# Designing a nanobody against 7,8-dihydroneopterin aldolase

The target is 7,8-dihydroneopterin aldolase from Piscirickettsiaceae: MDWIHIEGIRAQCVIGVHDWEKQSPQPIEIDLNLGCDLSAAGQSDDLTQTLDYKAITDDVLAWAQASRFELIETLAETLCQQLLDRYPLAQSVKMKLMKPHAVPYVGNVGLSIERHRGE

The starting nanobody, numbered sequentially along its chain: QVQLVESGGGLVQAGGSLRLSCAASGSISDSTARGWYRQAPGKQRELVAVIGLFDRTYYADSVEGRSTISSDNAKNTVYLQLSSLKPEDTAVYYCNAADFDPSNGIHITDYWGQGTQVTVSS

Here is the predicted structure of the unmutated complex.
């Protein structure tokens, strides 16, 4: 299993249970690891044999900006599922999703999840 | 069930402009990433522009400064205005809606149009 790393995605997202969170977007931070077989792309220099990390980043930014979930658990699950649906070459998705403004006296709060095709 | 119907494609001179329209039949929630992707021969599909909550927009670098996405919620229609067209913009343009309705939990409904050809002559 080979991995593509996309780190430091910053998105503006409506996310949270509080009324002030539902009224305007706040920053979230996303790190992704996408598992796939990269051997064919490495041998052929053919973009169609790999995961397009720019396309994935653009999609994640667009999707996060359109969502309005209350729980970061739900947002992360939804984004991972959409990535597996849109990118058939991806066999696994690891996502770390952080909400730096969730607790005023804490520097950062978030989660990490991992999802596999066929689960 | 929602269907997306594209219009406005065709042949245009380099430097010209086009306006693409995408009408949705059926109900789409407020939490929807609606926009446009394109695919040129021999290339992967790429994002062009999207509009979402609070009319926030995102543009791919390749069209930033030369495109405007907008929506008419009353008509359930999204528009893409492309200007200063280049031969590199030649592609099939697809309308997309990724509906992230919170009432459906984690289930995303992903709708695609049939595509409309845009050809930019040099």
């Amino acid at each position: 299993m080979d991995w593509i790393h996309i780190e430091g995605i910053r998105a503006q997202c409506v996310i949270g249970v509080h009324d002030w969170e539902k009224q305007s977007p706040q920053p979230i931070e996303i790190d992704l690891n996408l598992g796939c077989d990269l051997s064919a792309a490495g041998q052929s220099d053919d973009l169609t044999q790999t995961l397009d990390y720019k396309a994935i980043t653009d999609d994640v930014l667009a999707w996060a900006q359109a969502s309005r979930f209350e729980l970061i658990e739900t947002l992360a699950e939804t984004l991972c599922q959409q990535l597996l649906d849109r990118y058939p070459l991806a066999q696994s998705v690891k996502m770390k999703l952080m909400k730096p403004h969730a607790v005023p006296y804490v520097g950062n709060v978030g989660l990490s999840i991992e999802r596999h095709r066929g689960e | 069930q929602v269907q997306l119907v594209e219009s406005g494609g065709g042949l245009v001179q380099a430097g010209g402009s086009l306006r693409l329209s995408c009408a949705a039949s059926g109900s789409i929630s407020d939490s929807t990433a609606r926009g446009w992707y394109r695919q040129a021969p021999g290339k992967q599909r790429e994002l062009v522009a999207v509009i979402g909550l609070f009319d926030r927009t995102y543009y791919a670098d390749s069209v930033e400064g030369r495109s405007t996405i907008s929506s008419d919620n009353a008509k359930n229609t999204v528009y893409l205005q492309l200007s200063s067209l280049k031969p590199e913009d030649t592609a099939v343009y697809y309308c997309n809606a990724a509906d992230f309705d919170p009432s459906n939990g984690i289930h995303i409904t992903d709708y695609w149009g049939q595509g409309t050809q845009v050809t930019v002559s040099s």

Every structure and binding effect described here is a computed prediction, not a measurement.

## The CDR loops and the target's helical face

Problem: What verdict would you give the combination F54Y, F100Y, G105V and D110E, with the starting nanobody as the baseline?

Solution: Strongly unfavourable; predicted binding goes far down. In the baseline, CDR2's Phe54 lies against target Val14 and Gln23 to Pro25. In CDR3, Phe100 rests on target Trp63, Phe69 and Thr78, Gly105 grazes the same area, and Asp110 forms a salt bridge with target Arg86. The candidate has no reliable pose. An added hydroxyl or extra bulk may crowd the hydrophobic patch, but no single mutation can be blamed.

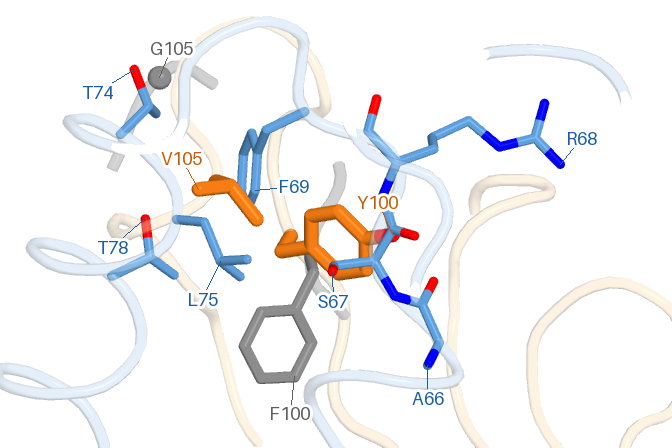
F100Y and G105V laid onto the baseline pose near target Phe69, Thr74 and Thr78, with old side chains gray, new ones orange and target residues blue. Here and below, any dashes link polar atoms that lie close in one sampled model; a bond that most other predictions lack is treated as absent in the text.

Problem: Does a candidate with A33I, F54Y, F100M and P102D gain or lose affinity compared with the baseline?

Solution: Neither; predicted affinity is roughly conserved. CDR1's Ile33 packs against target Trp63, Ala66 and Ser67, a region alanine hardly reached, and the binder's Met100 keeps phenylalanine's partners. Its Tyr54 leaves the Val14 patch to hydrogen-bond with target Arg68, while Asp102 gives up proline's contact with target Arg68 and Phe69. Gains and losses plausibly cancel, and the baseline stays.

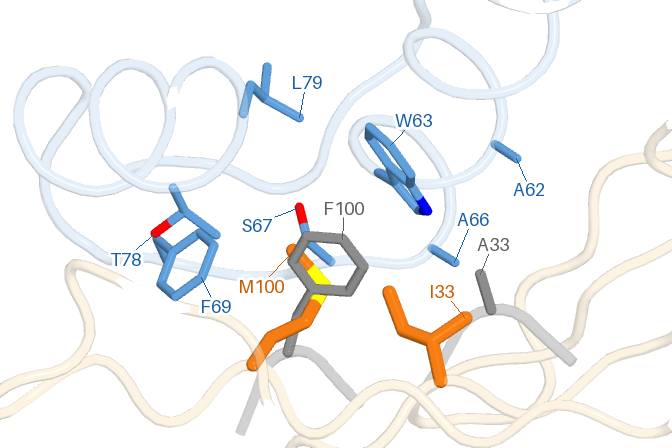
F100M and A33I beside target Trp63, Ala66, Phe69 and Thr78.

Problem: Would A98L, in CDR3, tighten or loosen the grip on the target?

Solution: Tighten it, according to the prediction. Alanine only skims target Trp63, Gln82 and Arg86, whereas leucine settles against Trp63 and Gln82, which lie on separate helices. The binder's Tyr58 also picks up target Ala62. The longer hydrophobic side chain probably fills space that a methyl group left empty. A98L joins the baseline.

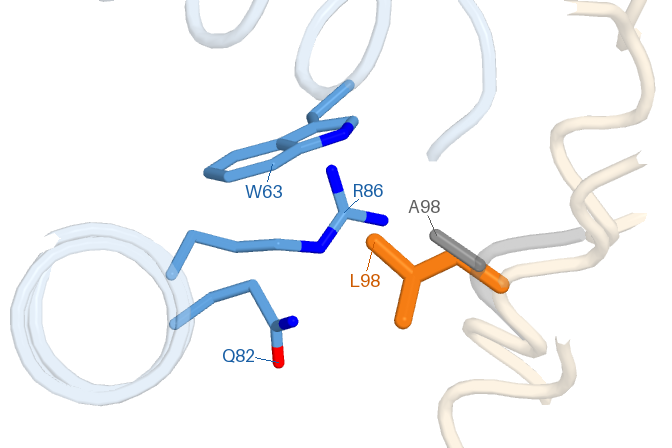
A98L with target Trp63, Gln82 and Arg86.

## CDR1, CDR2 and the surface around target Ala66

Problem: Is S31R, T32A, L53F and F54L a gain-of-affinity combination?

Solution: Yes, predicted affinity improves. CDR2's Phe53 retains leucine's contacts with target Val14 and Arg68, and its backbone now hydrogen-bonds to that of target Ala66. The other positions lose contact: binder Arg31 touches target Arg68 more lightly than serine did, Ala32 has no stable partner, and Leu54 only brushes target Val14, Lys22 and Gln23. The backbone bond is a plausible source of the gain, though it is not tested alone. All four mutations are carried forward.

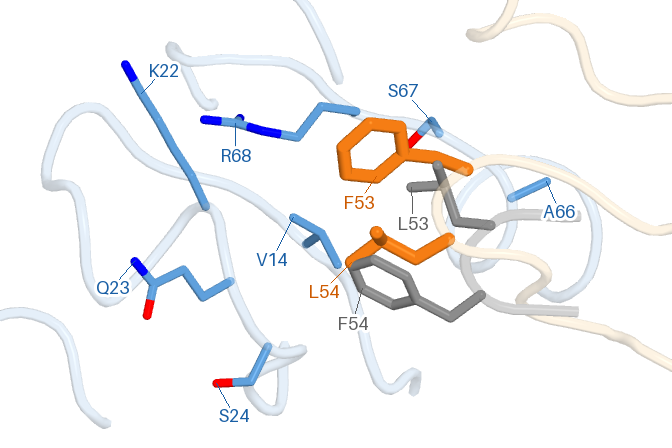
L53F and F54L near target Val14, Gln23, Ala66 and Arg68.

Problem: Would a candidate with F53L and I108L be preferred over the baseline for engaging the target?

Solution: No, the baseline is predicted to bind far better. With leucine back at binder position 53, contact with target Arg68 remains, but the Val14 packing and the Ala66 backbone bond disappear. CDR3's Leu108 keeps isoleucine's contact with target Thr78 and adds Gln82. The lost bond is a reasonable suspect, although the changed branching at 108 could also matter.

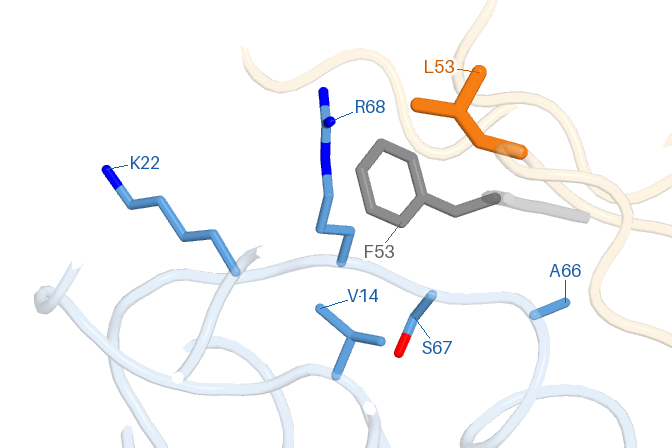
F53L beside target Val14, Ala66 and Arg68.

Problem: What is your verdict on G52E, in CDR2?

Solution: Very unfavourable; computed binding falls sharply. The binder's Gly52 makes only glancing contact with target Ala66, and with glutamate there, no dependable pose emerges. Glycine probably lets the loop approach the helix closely, or adopt a backbone shape that other residues resist. A lightly touching residue can still matter greatly.

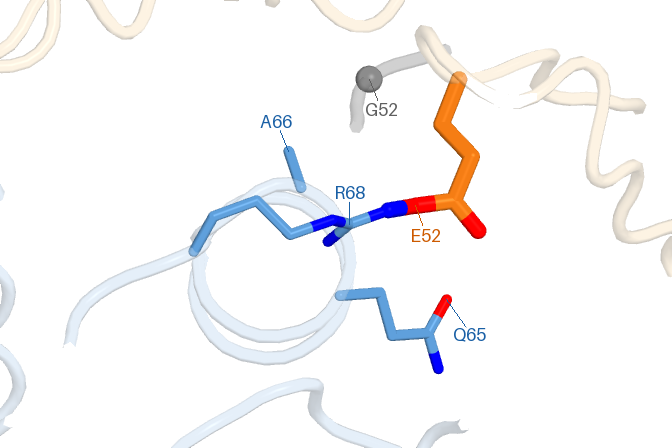
G52E near target Gln65, Ala66 and Arg68.

Problem: Explain whether A33G, in CDR1, gains or loses affinity relative to the baseline.

Solution: Neither; modelled affinity holds about level. Alanine and glycine both just graze target Ala66, so the methyl group apparently contributes little. The baseline keeps Ala33.

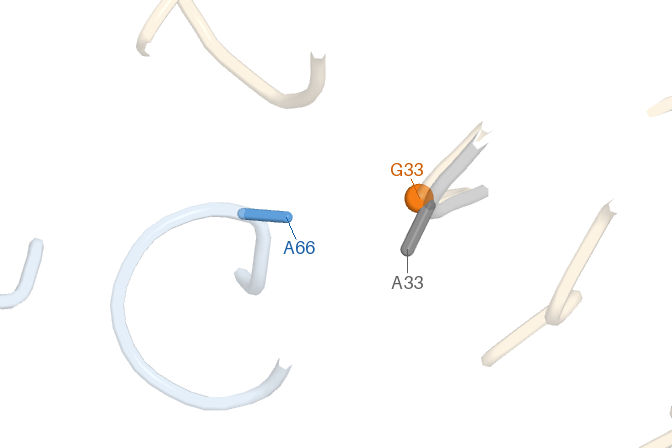
A33G opposite target Ala66.

## CDR2, CDR3 and their target partners

Problem: Would I51L, T57S, L98A and I108Y together tighten or loosen the grip?

Solution: Loosen it greatly, the prediction says. In the baseline's CDR2, Ile51 has no lasting target contact and Thr57 brushes target Gln65. In CDR3, L98A removes the side chain that meets target Trp63 and Gln82, while I108Y puts a large ring where isoleucine met target Thr78. No trustworthy pose results. The starting nanobody docked with Ala98, so that reversal alone is unlikely to explain the collapse.

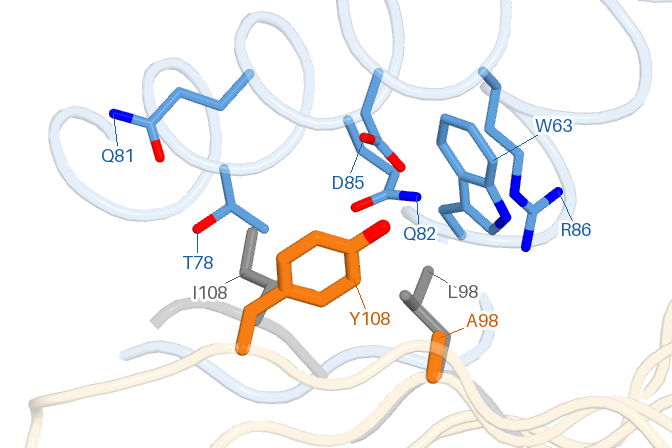
I108Y and L98A laid onto the baseline pose near target Trp63, Thr78 and Gln82.

Problem: Do R31I, G52K, F53M and L54Q add up to a gain in affinity?

Solution: No, they reduce predicted affinity severely, and the candidate finds no convincing pose. The binder's Arg31, Gly52 and Leu54 touched the target only lightly, while Phe53 held target Val14 and Arg68 and bonded to the Ala66 backbone. G52K is a natural suspect, since glutamate there was damaging by itself. That would point to the mere presence of a side chain more than its charge, but the accompanying mutations leave this uncertain.

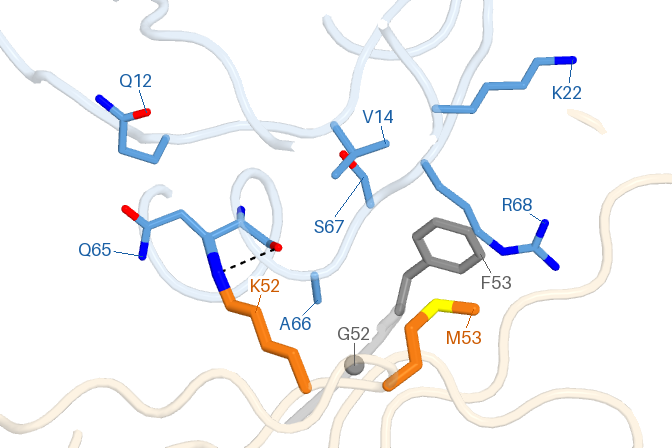
F53M and G52K near target Val14, Gln65, Ala66 and Arg68.

Problem: Would you prefer a candidate with L54I, N96G and D110L over the baseline?

Solution: No, the baseline binds much better in the model. The binder's Asn96 hydrogen-bonds to target Arg86, and Asp110 forms a salt bridge with that arginine and a hydrogen bond with target Gln82. Neither glycine nor leucine has a side chain capable of this, and the pose becomes unreliable. Stripping these partners from a positive charge seems a likelier cause than swapping the lightly engaged Leu54 for its isomer.

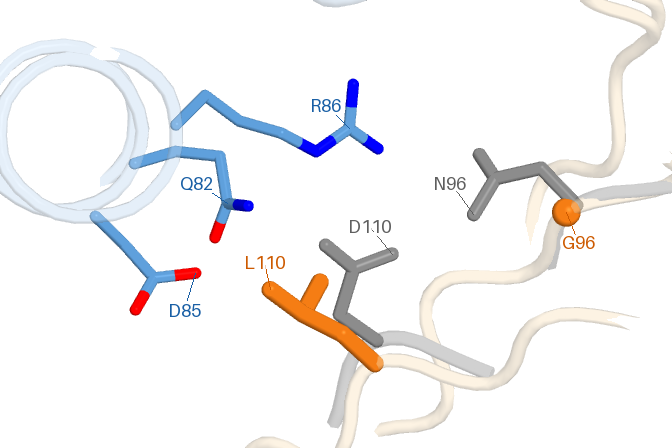
D110L and N96G laid onto the baseline pose beside target Gln82, Asp85 and Arg86.

Problem: How would you judge R56F, in CDR2, for binding the target?

Solution: Neutral; predicted binding is essentially flat. Arginine hydrogen-bonds to the backbone of target Gln12 and Gln65 and lies against Pro25, whereas phenylalanine simply packs against Gln65. Elsewhere, the binder's Asp30 gains a salt bridge with target Arg68, though its Arg31 also nears that like charge. New contacts may offset the lost bonds. Arg56 stays in the baseline.

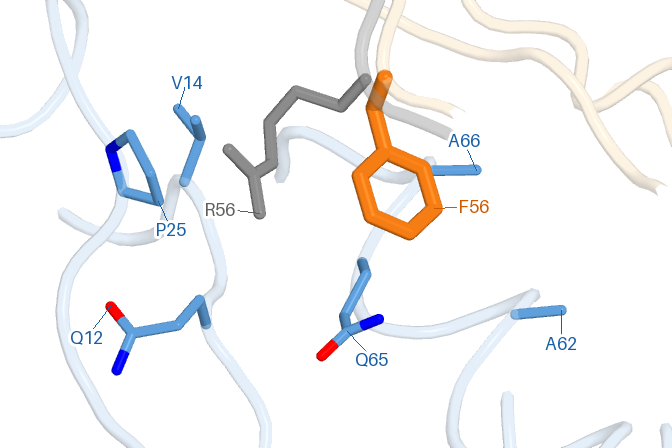
R56F among target Gln12, Pro25 and Gln65.

Problem: Does the pair A33V and F53A gain or lose affinity against the baseline?

Solution: It gains predicted affinity. CDR1's Val33 sits against target Ala66, which alanine scarcely met. CDR2's Ala53 loses target Val14 but keeps both the Arg68 contact and the Ala66 backbone bond, and CDR3's Ile106 gains target Thr74. The ring at 53 is thus dispensable in this setting, suggesting that backbone placement matters more than bulk. Both mutations enter the baseline, with the credit unresolved between them.

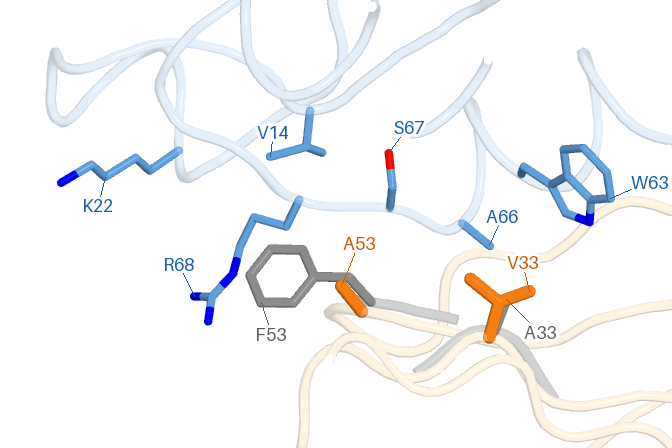
F53A and A33V near target Val14, Ala66, Ser67 and Arg68.

Problem: Would L98Y with D110N, both in CDR3, tighten or loosen the grip?

Solution: Loosen it, by a large predicted margin. The nanobody shifts to a different pose. Where its Leu98 met target Trp63 and Gln82, Tyr98 contacts target Trp20, His101 and Pro104, with a hydrogen bond to the His101 backbone. Its Asn110 also lands on Trp20, abandoning aspartate's links to target Gln82 and Arg86. Tyrosine may be too large for the original site, and asparagine lacks the charge for a salt bridge; either could explain the move.

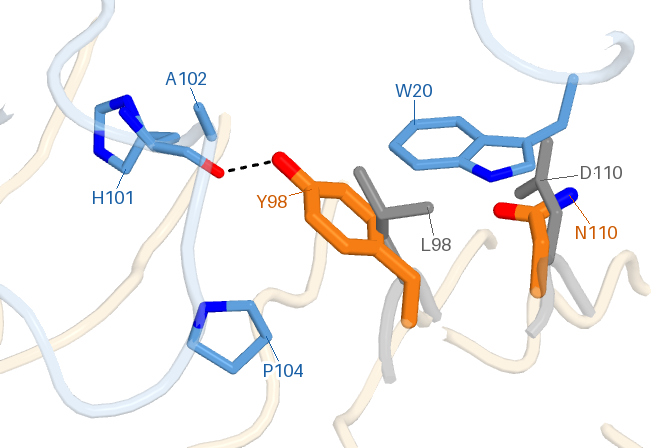
L98Y and D110N near target Trp20, His101 and Pro104, with the baseline binder laid onto the new pose.

Problem: Is A53V, F100L and I106L an affinity-raising set of mutations?

Solution: Yes, computed affinity improves. CDR2's Val53 preserves the Ala66 backbone bond and Arg68 contact on the target and adds Ser67. In CDR3, Leu100 covers target Phe69 and Thr78 as phenylalanine did, while Leu106 keeps target Glu77 and trades Thr74 for Thr78. The binder's Val33 and Ile108 also reach target Ser67 and Gln81, respectively. Together, these compact hydrophobic side chains appear to fit more snugly, and all three are kept.

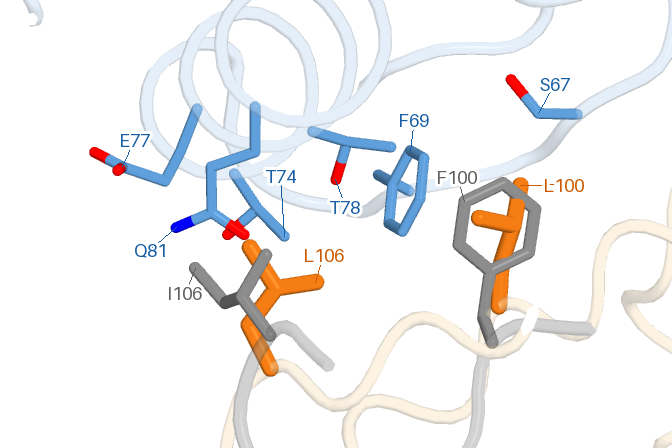
I106L and F100L against target Phe69, Thr74, Glu77 and Thr78.

Problem: Would a candidate with A32S and R56M be preferred over the baseline?

Solution: No, the baseline is expected to bind better. Neither alanine nor serine at binder position 32 holds a target contact. CDR2's Met56 lies against target Pro25 and Gln65 but loses arginine's bonds to the Gln12 and Gln65 backbone, and the binder's Val33 slips off target Ser67. R56F shed the same bonds without a predicted penalty, so their loss is not a sufficient explanation; the CDR1 change may contribute.

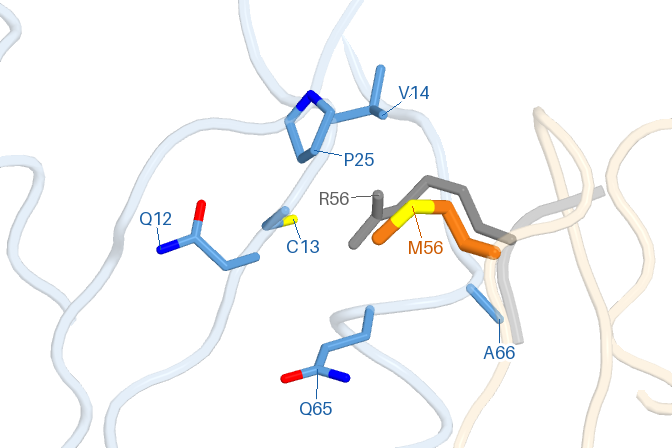
R56M near target Gln12, Pro25 and Gln65.

## What the target wants from a binder

The best design carries S31R, T32A, A33V, L53V, F54L, A98L, F100L and I106L. It is predicted to bind far better than the starting nanobody, with a confidently modelled interface.

Its sequence is: QVQLVESGGGLVQAGGSLRLSCAASGSISDRAVRGWYRQAPGKQRELVAVIGVLDRTYYADSVEGRSTISSDNAKNTVYLQLSSLKPEDTAVYYCNALDLDPSNGLHITDYWGQGTQVTVSS

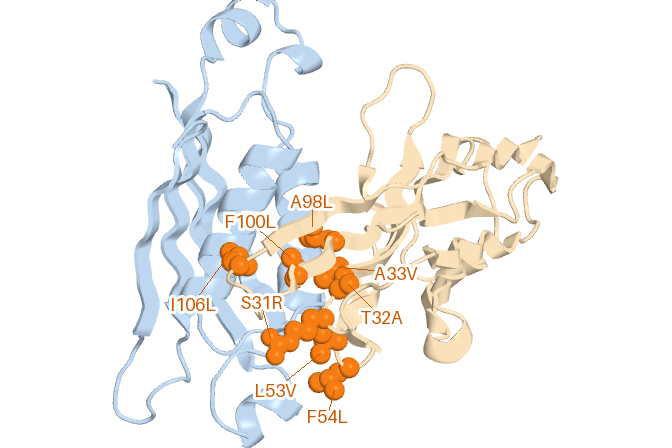
The whole final complex, with the target pale blue, the binder pale orange and side chains that differ from the start as orange spheres.

The predictions favour medium-sized aliphatic side chains across CDR3. Leu98, against target Trp63 and Gln82, is the one gain shown in isolation. The binder's Leu100, Leu106 and Ile108 gather around target Thr78, with Leu100 also covering Phe69.

Around target Ala66 and Ser67, they favour a close approach: glycine at binder position 52, valine at 33, and a small hydrophobic residue such as valine at 53, with its backbone bonded to Ala66. Binder position 56 is more permissive, accepting arginine or phenylalanine.

They also favour keeping the polar anchors: the binder's Asn96 and Asp110 on target Arg86, its Tyr37 on target Asp59 and Arg86, and its Tyr58 on target Asp58. The two tyrosines persist throughout but are never tested by mutation.

The clearest thing to avoid is a long, charged side chain at binder position 52. Replacing Asp110, or placing tyrosine at 98, 100 or 108, also accompanies large predicted losses, though always alongside other mutations, so these are warnings with less certain causes.